Substitutions in a minibinder against a putative HxlR family transcriptional regulator

The target is a putative HxlR family transcriptional regulator: MRDSAGDVFLADCPARLAIEIVTGKWAAVVLFALSRGPCRHGELVDLIGGVSRKVLTQTLRRLQGYGLVERHPPAGAPPRVEYALTELGLTLVGPIAALTDWARTHGAAVADFQEETEREETGREEAEQGEAELGGGVTRPR

The starting binder has the sequence: SNEALHREVLRKYVGDLPYAEIARIGALAKALRSGDRDAPIAGLAEIVRKDPLARRLVEPHVMANLPSPREGFRIMEEVERRAAAGQ

The predicted pose of the binder on its target:
Amino acid sequence: MRDSAGDVFLADCPARLAIEIVTGKWAAVVLFALSRGPCRHGELVDLIGGVSRKVLTQTLRRLQGYGLVERHPPAGAPPRVEYALTELGLTLVGPIAALTDWARTHGAAVADFQEETEREETGREEAEQGEAELGGGVTRPR
Amino acid sequence: SNEALHREVLRKYVGDLPYAEIARIGALAKALRSGDRDAPIAGLAEIVRKDPLARRLVEPHVMANLPSPREGFRIMEEVERRAAAGQ
Repeated sequence: MRDSAGDVFLADCPARLAIEIVTGKWAAVVLFALSRGPCRHGELVDLIGGVSRKVLTQTLRRLQGYGLVERHPPAGAPPRVEYALTELGLTLVGPIAALTDWARTHGAAVADFQEETEREETGREEAEQGEAELGGGVTRPR
Repeated sequence: SNEALHREVLRKYVGDLPYAEIARIGALAKALRSGDRDAPIAGLAEIVRKDPLARRLVEPHVMANLPSPREGFRIMEEVERRAAAGQ
């Protein structure tokens, strides 16, 4: 539970950091693909399926920023570039697999609840818009 | 070593599929985006039937290629149902 008035929770909270790392749409798939060993960018595009080169680059850059993925060679001349999980990145595969298992078991229930919440929000927005429209009408003859 | 950790992760969490099978999973999951889903679902079900551990790789690919979590879970339900039925 957060008990301070500032943003002390953000960078220092292990739970928030873990959640931030795994929230990318393609993060889990990239980590799983690289768990087999180093891959070139084009190999990852082919291996993953459905991801654009731009989105894959953005995903890899983000994972590099967390120290989970490294680029070989890191800089310099134009040799073939490969991406690999760091030792830290490999340790994250188990936790992600566990989250995936939880989602497999309970995901339909979560999805059903999300749909109910969306219907409730849509109904509230329509009621609010209807009240605003009526108020904006100033004087209705009824 | 890094190699030993890689092998442990494959064995314990993601399965030991050859690169060609992982690429096939990716291609089938991508095909789900085009709307005609019967053939991709049948292909994914065949993979899961032959290697039930492959589910852990199939599921994230499916989820990433669909626009909503609910649609992804429904697709995976059908994949697993067909795998169990031998279809």

All structures and outcomes described here are computed predictions, and none has been measured.

The first round tests Y19→F in helix 2 of the binder, which scores about level with the starting design. Both rings rest on target L47, and phenylalanine also reaches target R36, so the hydroxyl seems dispensable. The starting design remains the template, meaning the best design so far, on which each new variant is built.

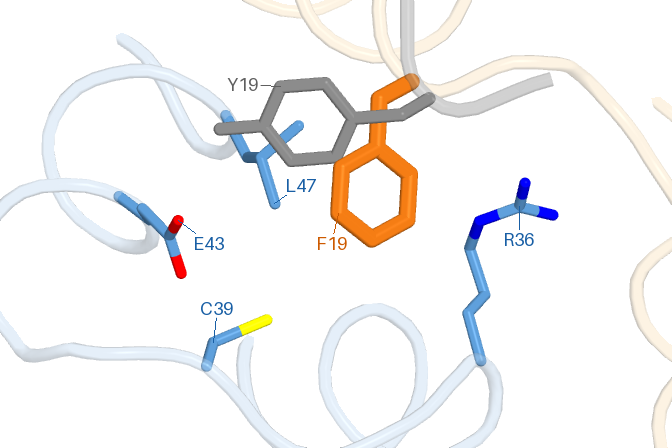
Y19→F, with the old side chain in gray, the new one in orange and target R36, C39, E43 and L47 in blue. Dashes in these pictures mark polar contacts in a single prediction; the text follows the consensus of the predictions, so the two can differ.

In round 2, G26→L, also in helix 2, is predicted to bind far worse. The glycine only grazes target L47, I48 and G49, and the leucine variant cannot be placed reliably on the target. There may be too little room here for a large side chain.

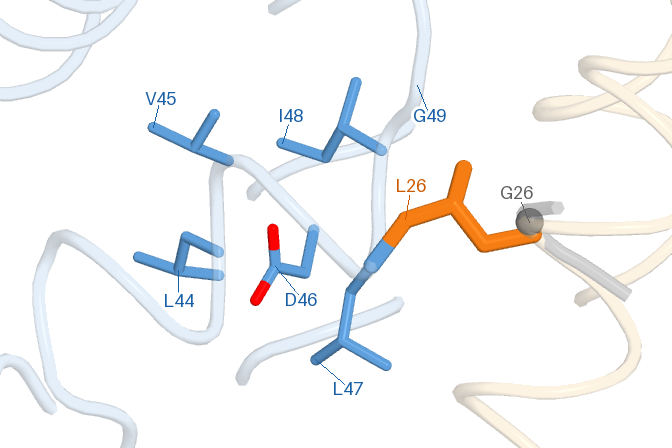
G26→L beside target L47, I48 and G49.

G26→Y, in round 3, scores far below the template. Its binding mode is again uncertain, but similar results for an aliphatic and an aromatic residue suggest that bulk is the problem.

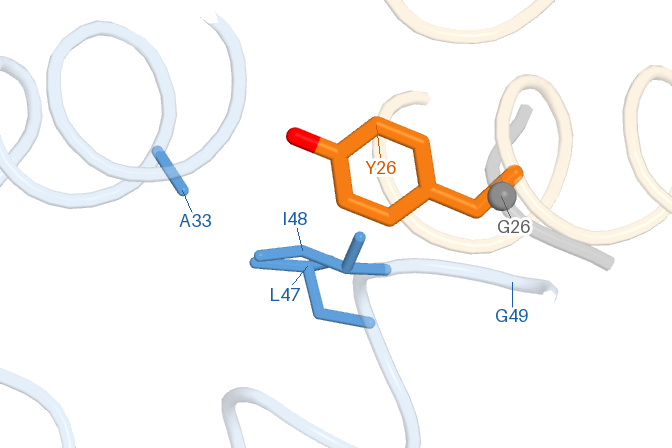
G26→Y with target A33, L47, I48 and G49.

Round 4 introduces P60→A in helix 4 and leaves predicted binding essentially unchanged. Proline lies against target F32, and alanine meets both F32 and V29. Either small nonpolar residue appears to suit this hydrophobic patch, and the template keeps proline.

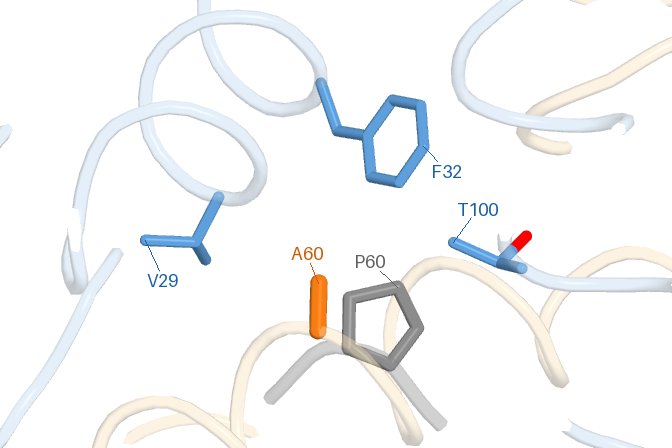
P60→A near target V29, F32 and T100.

H6→A in helix 1 underperforms in silico in round 5. The histidine leans on target L90, and removing its ring may weaken that packing, although the variant's placement is too uncertain to tell.

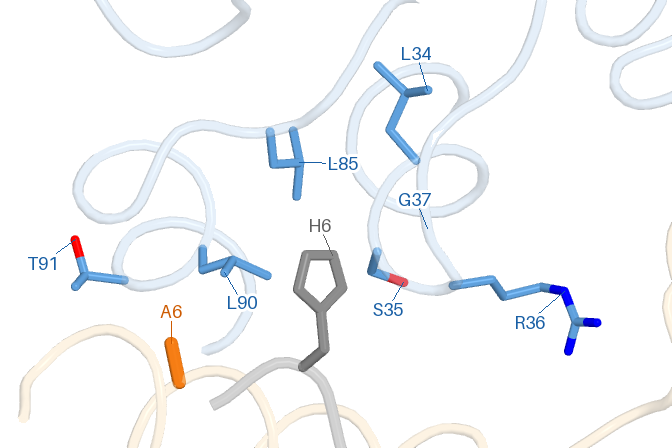
H6→A, laid onto the earlier design's pose, with target S35, L85 and L90.

In round 6, P18→D, in the loop before helix 2, is predicted to bind better and enters the template. Both residues only brush target R36, so a longer-range attraction between carboxylate and arginine is one possible reason. Elsewhere, binder R56 gains contact with target A97, and binder A64 with target K25.

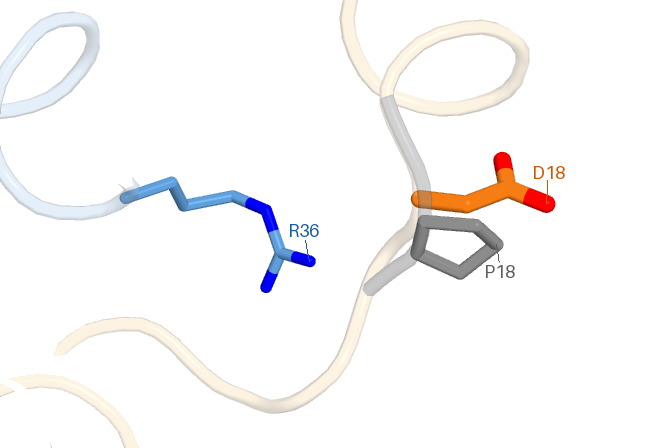
P18→D beside target R36.

Round 7 tests R70→W in helix 5, which is computed to be unfavorable. Arginine lies along target A111 and E115 and forms a salt bridge with E118. Tryptophan instead covers target V110, A111 and Q114 and hydrogen-bonds to Q114, which apparently does not make up for losing a positive charge beside an acidic surface.

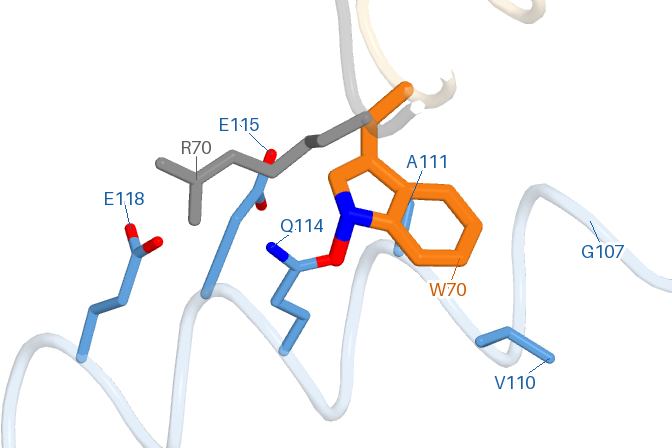
R70→W with target V110, A111, Q114, E115 and E118.

With L10→F in helix 1, round 8 scores far above the template, and the substitution is kept. Leucine contacts target R36, whereas phenylalanine spans S35 and R36, probably because its broad ring covers this helix end more fully. New packing also appears between binder H6, A23 and R56 and target S35, L47 and F32, respectively.

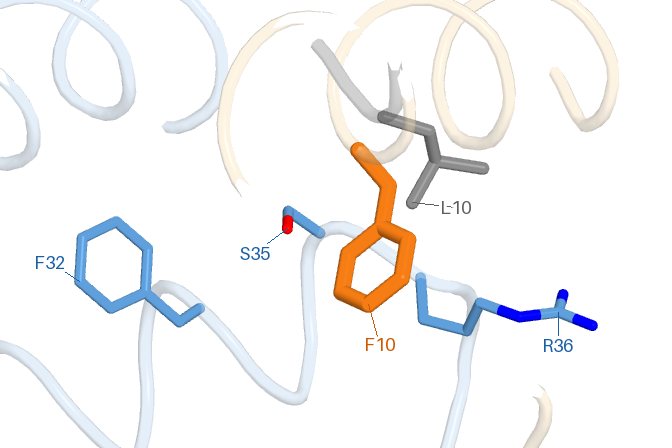
L10→F near target F32, S35 and R36.

R33→K in helix 2 is computed to be neutral in round 9 and is not adopted. Arginine rests on target G50 and hydrogen-bonds to its backbone, while the shorter lysine scarcely reaches it. That bond therefore seems to contribute little.

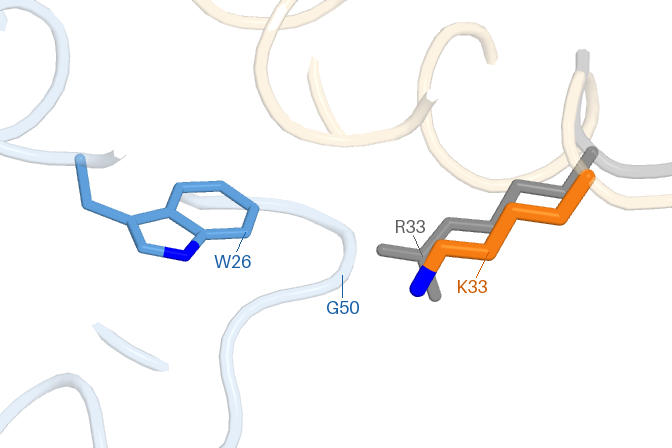
R33→K with target W26 and G50.

In round 10, D18→Y is predicted to bind worse. Tyrosine, like aspartate, makes only marginal contact with target R36. Binder I22 and R56 lose their packing against target R36 and F32, respectively, and binder R70 switches its salt bridge from target D112 to E118. The advantage of aspartate over both proline and tyrosine is consistent with a role for its charge.

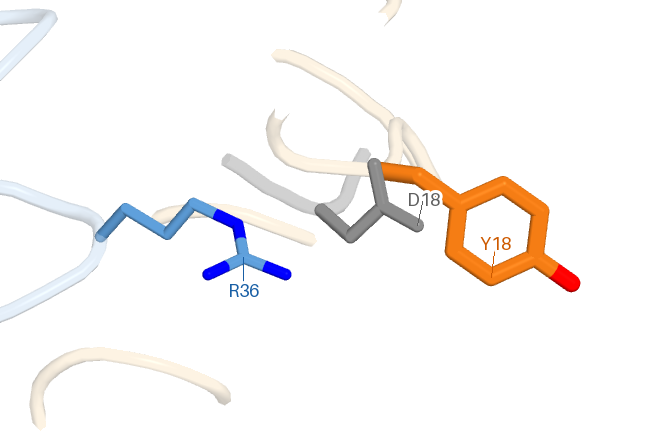
D18→Y beside target R36.

Round 11 combines H6→I with K30→N in helix 2, and the pair scores far below the template. Isoleucine still meets target S35 and L90 but cannot make histidine's hydrogen bond to the backbone of target L85. Asparagine retains lysine's contact with target G50 and loses that with G49. Either loss could matter, and their effects cannot be separated.

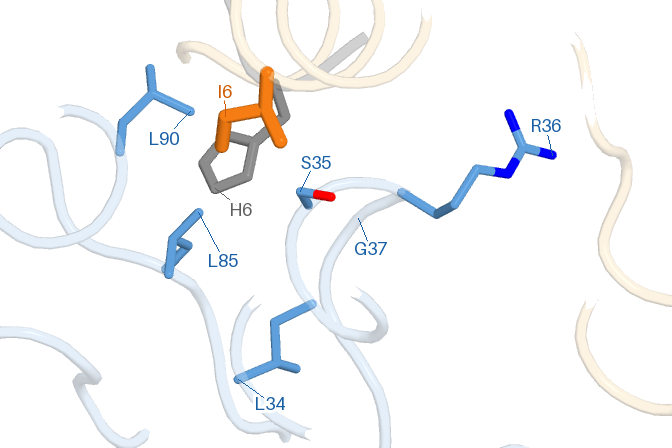
H6→I among target S35, L85 and L90.

A64→I in helix 4, tested in round 12, is computed to be strongly unfavorable. Alanine fits against target K25 and W26, and its backbone hydrogen-bonds to K25. Isoleucine extends the packing to target V29 but loses that bond, suggesting that its branched side chain holds the binder backbone away.

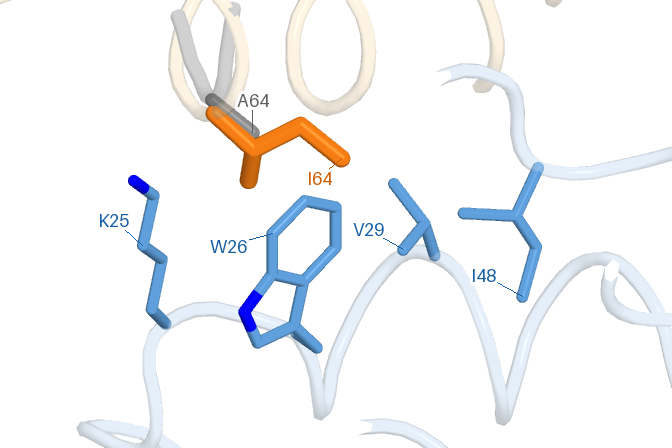
A64→I with target K25, W26 and V29.

In round 13, F10→M together with I22→V in helix 2 underperforms in silico. Methionine only skims target S35, where phenylalanine covers S35 and R36, while valine preserves isoleucine's contacts with target R36 and L47. This points toward the loss of the ring, although neither substitution is tested alone and the salt bridges of binder R70 also shift.

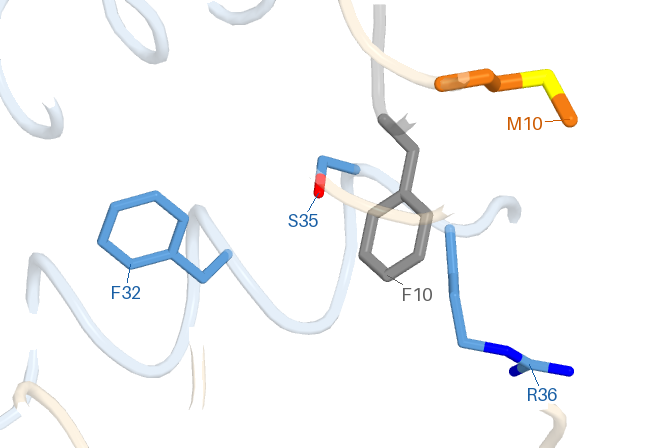
F10→M near target F32, S35 and R36.

Round 14 pairs P60→A with H61→Q, giving a variant that is predicted to bind better and becomes the template. Alanine maintains the packing against target V29 and F32. Glutamine, like histidine, contacts target V29 and I48, but adds hydrogen bonds to the backbone of L47 and G49. Since P60→A alone is neutral on an earlier template, the flexible amide is the likelier contributor, though a joint effect remains possible.

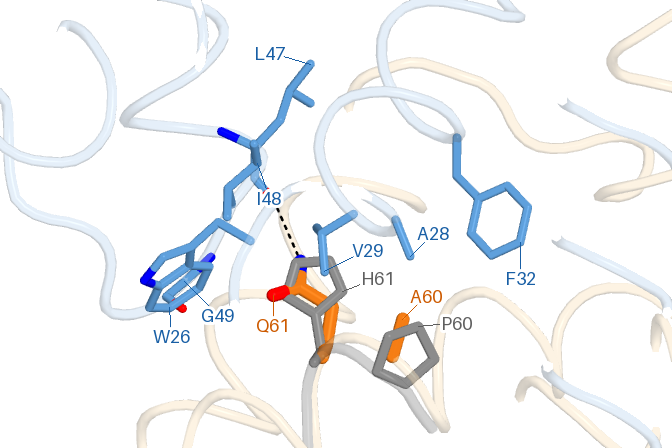
H61→Q and P60→A with target V29, F32, L47, I48 and G49.

F10→I and the loop substitution L17→I together score far below the template in round 15. Binder I17 gains a backbone hydrogen bond to target R36, but I10 hardly reaches target S35 and R36, on which phenylalanine sits. A β-branched side chain may be a poor replacement for the ring, although the pairing leaves the cause open.

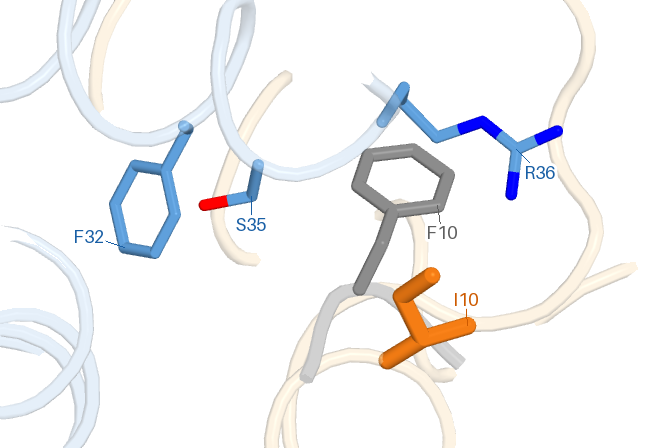
F10→I beside target F32, S35 and R36.

In round 16, A64→K with R70→V is computed to be unfavorable. Lysine keeps alanine's contact with target W26 but loses both the packing and the backbone hydrogen bond to K25. Valine settles against target A111, Q114 and E115, whereas arginine in this template only grazes E115. The lost bond echoes A64→I, but either substitution may be responsible.

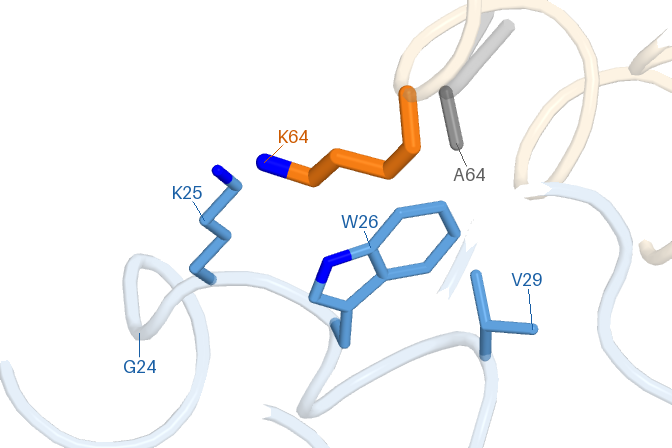
A64→K with target K25, W26 and V29.

Round 17 brings together H6→A and R33→K and scores on a par with the template, which stays as it is. Alanine keeps contact with target L90 while giving up S35 and G37, and lysine again loses the hydrogen bond to target G50. Given round 5, the need for H6 seems to depend on the rest of the binder, in a way the contacts do not explain.

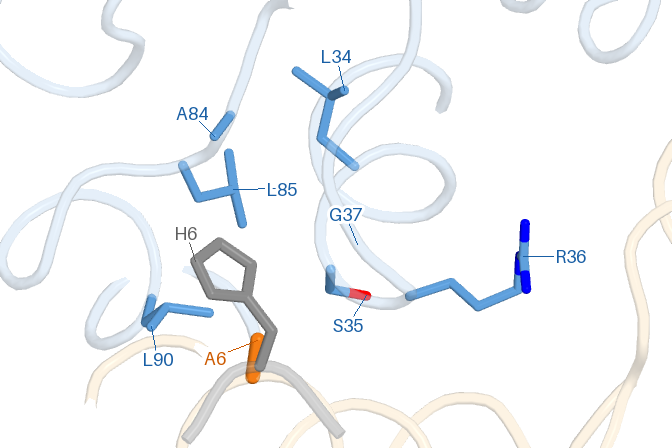
H6→A among target S35, G37 and L90.

In round 18, F10→L combined with E80→Q in helix 5 is predicted to bind far worse. Leucine retains target R36 but loses S35, and glutamine lacks glutamate's steady contact with target R104. Reversing the substitution of round 8 plausibly explains much of the drop, though removing a negative charge near target R104 may add to it.

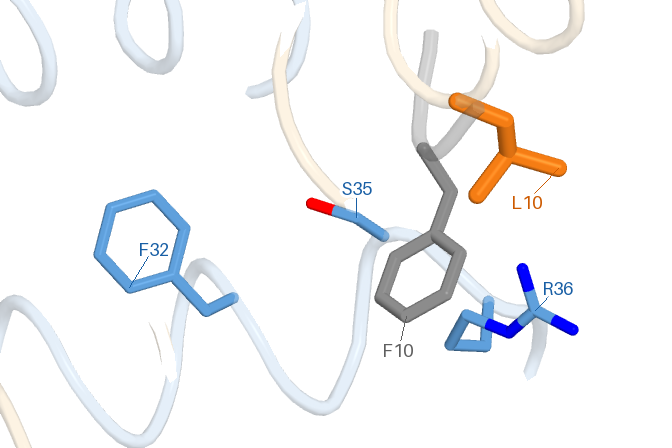
F10→L near target F32, S35 and R36.

R55→I in helix 4 outperforms the template in silico in round 19 and is retained. Arginine lies against target R104, bringing like charges together, and isoleucine keeps the contact, presumably without the repulsion. Target R104 also gains a salt bridge with binder E59 and packing from binder M76.

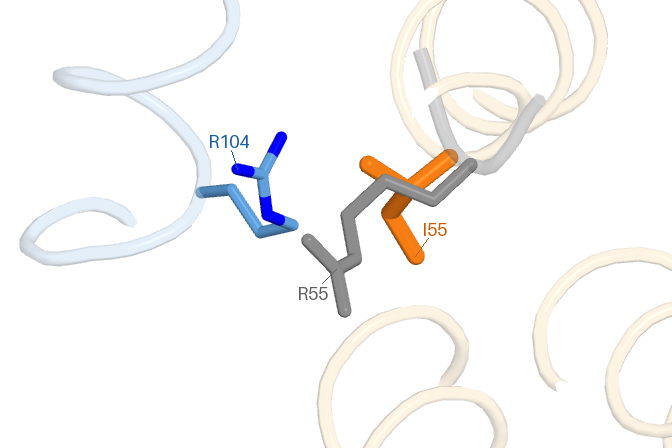
R55→I beside target R104.

The best design carries L10→F, P18→D, R55→I, P60→A and H61→Q. It has a confidently modelled interface and is predicted to bind far better than the start: SNEALHREVFRKYVGDLDYAEIARIGALAKALRSGDRDAPIAGLAEIVRKDPLAIRLVEAQVMANLPSPREGFRIMEEVERRAAAGQ

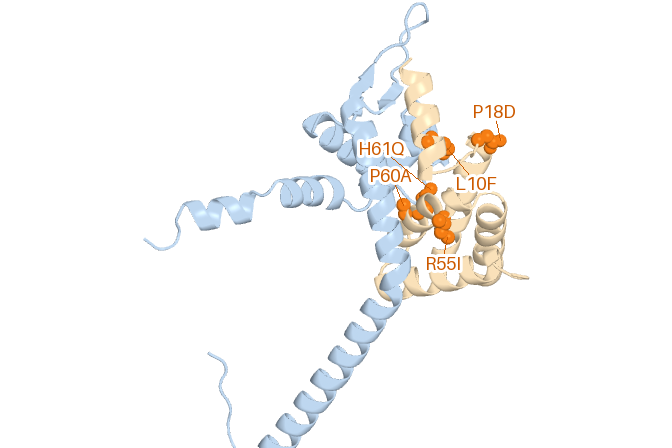
The final complex, with the target in pale blue, the binder in pale orange and side chains that differ from the start as orange spheres.

Taken together, the predictions favor phenylalanine at binder position 10, covering target S35 and R36, with aspartate at position 18 near the same arginine. In helix 4 they favor a small nonpolar residue at 60 against target V29 and F32, glutamine at 61 (tested only alongside A60) to bond with the target backbone at L47 and G49, and alanine at 64 beside target K25 and W26. Complementary charge also appears useful: target R104 is best met by a nonpolar residue at binder position 55 with E59 and E80 nearby, while binder R70 and R74 face the acidic target residues D112, E115 and E118.

The predictions tolerate phenylalanine at binder position 19 and lysine at 33, while histidine remains the safer choice at 6. They disfavor bulk at 26 and 64, aliphatic replacements for the ring at 10, tyrosine at 18, tryptophan at 70, and a positive charge at 55 next to target R104.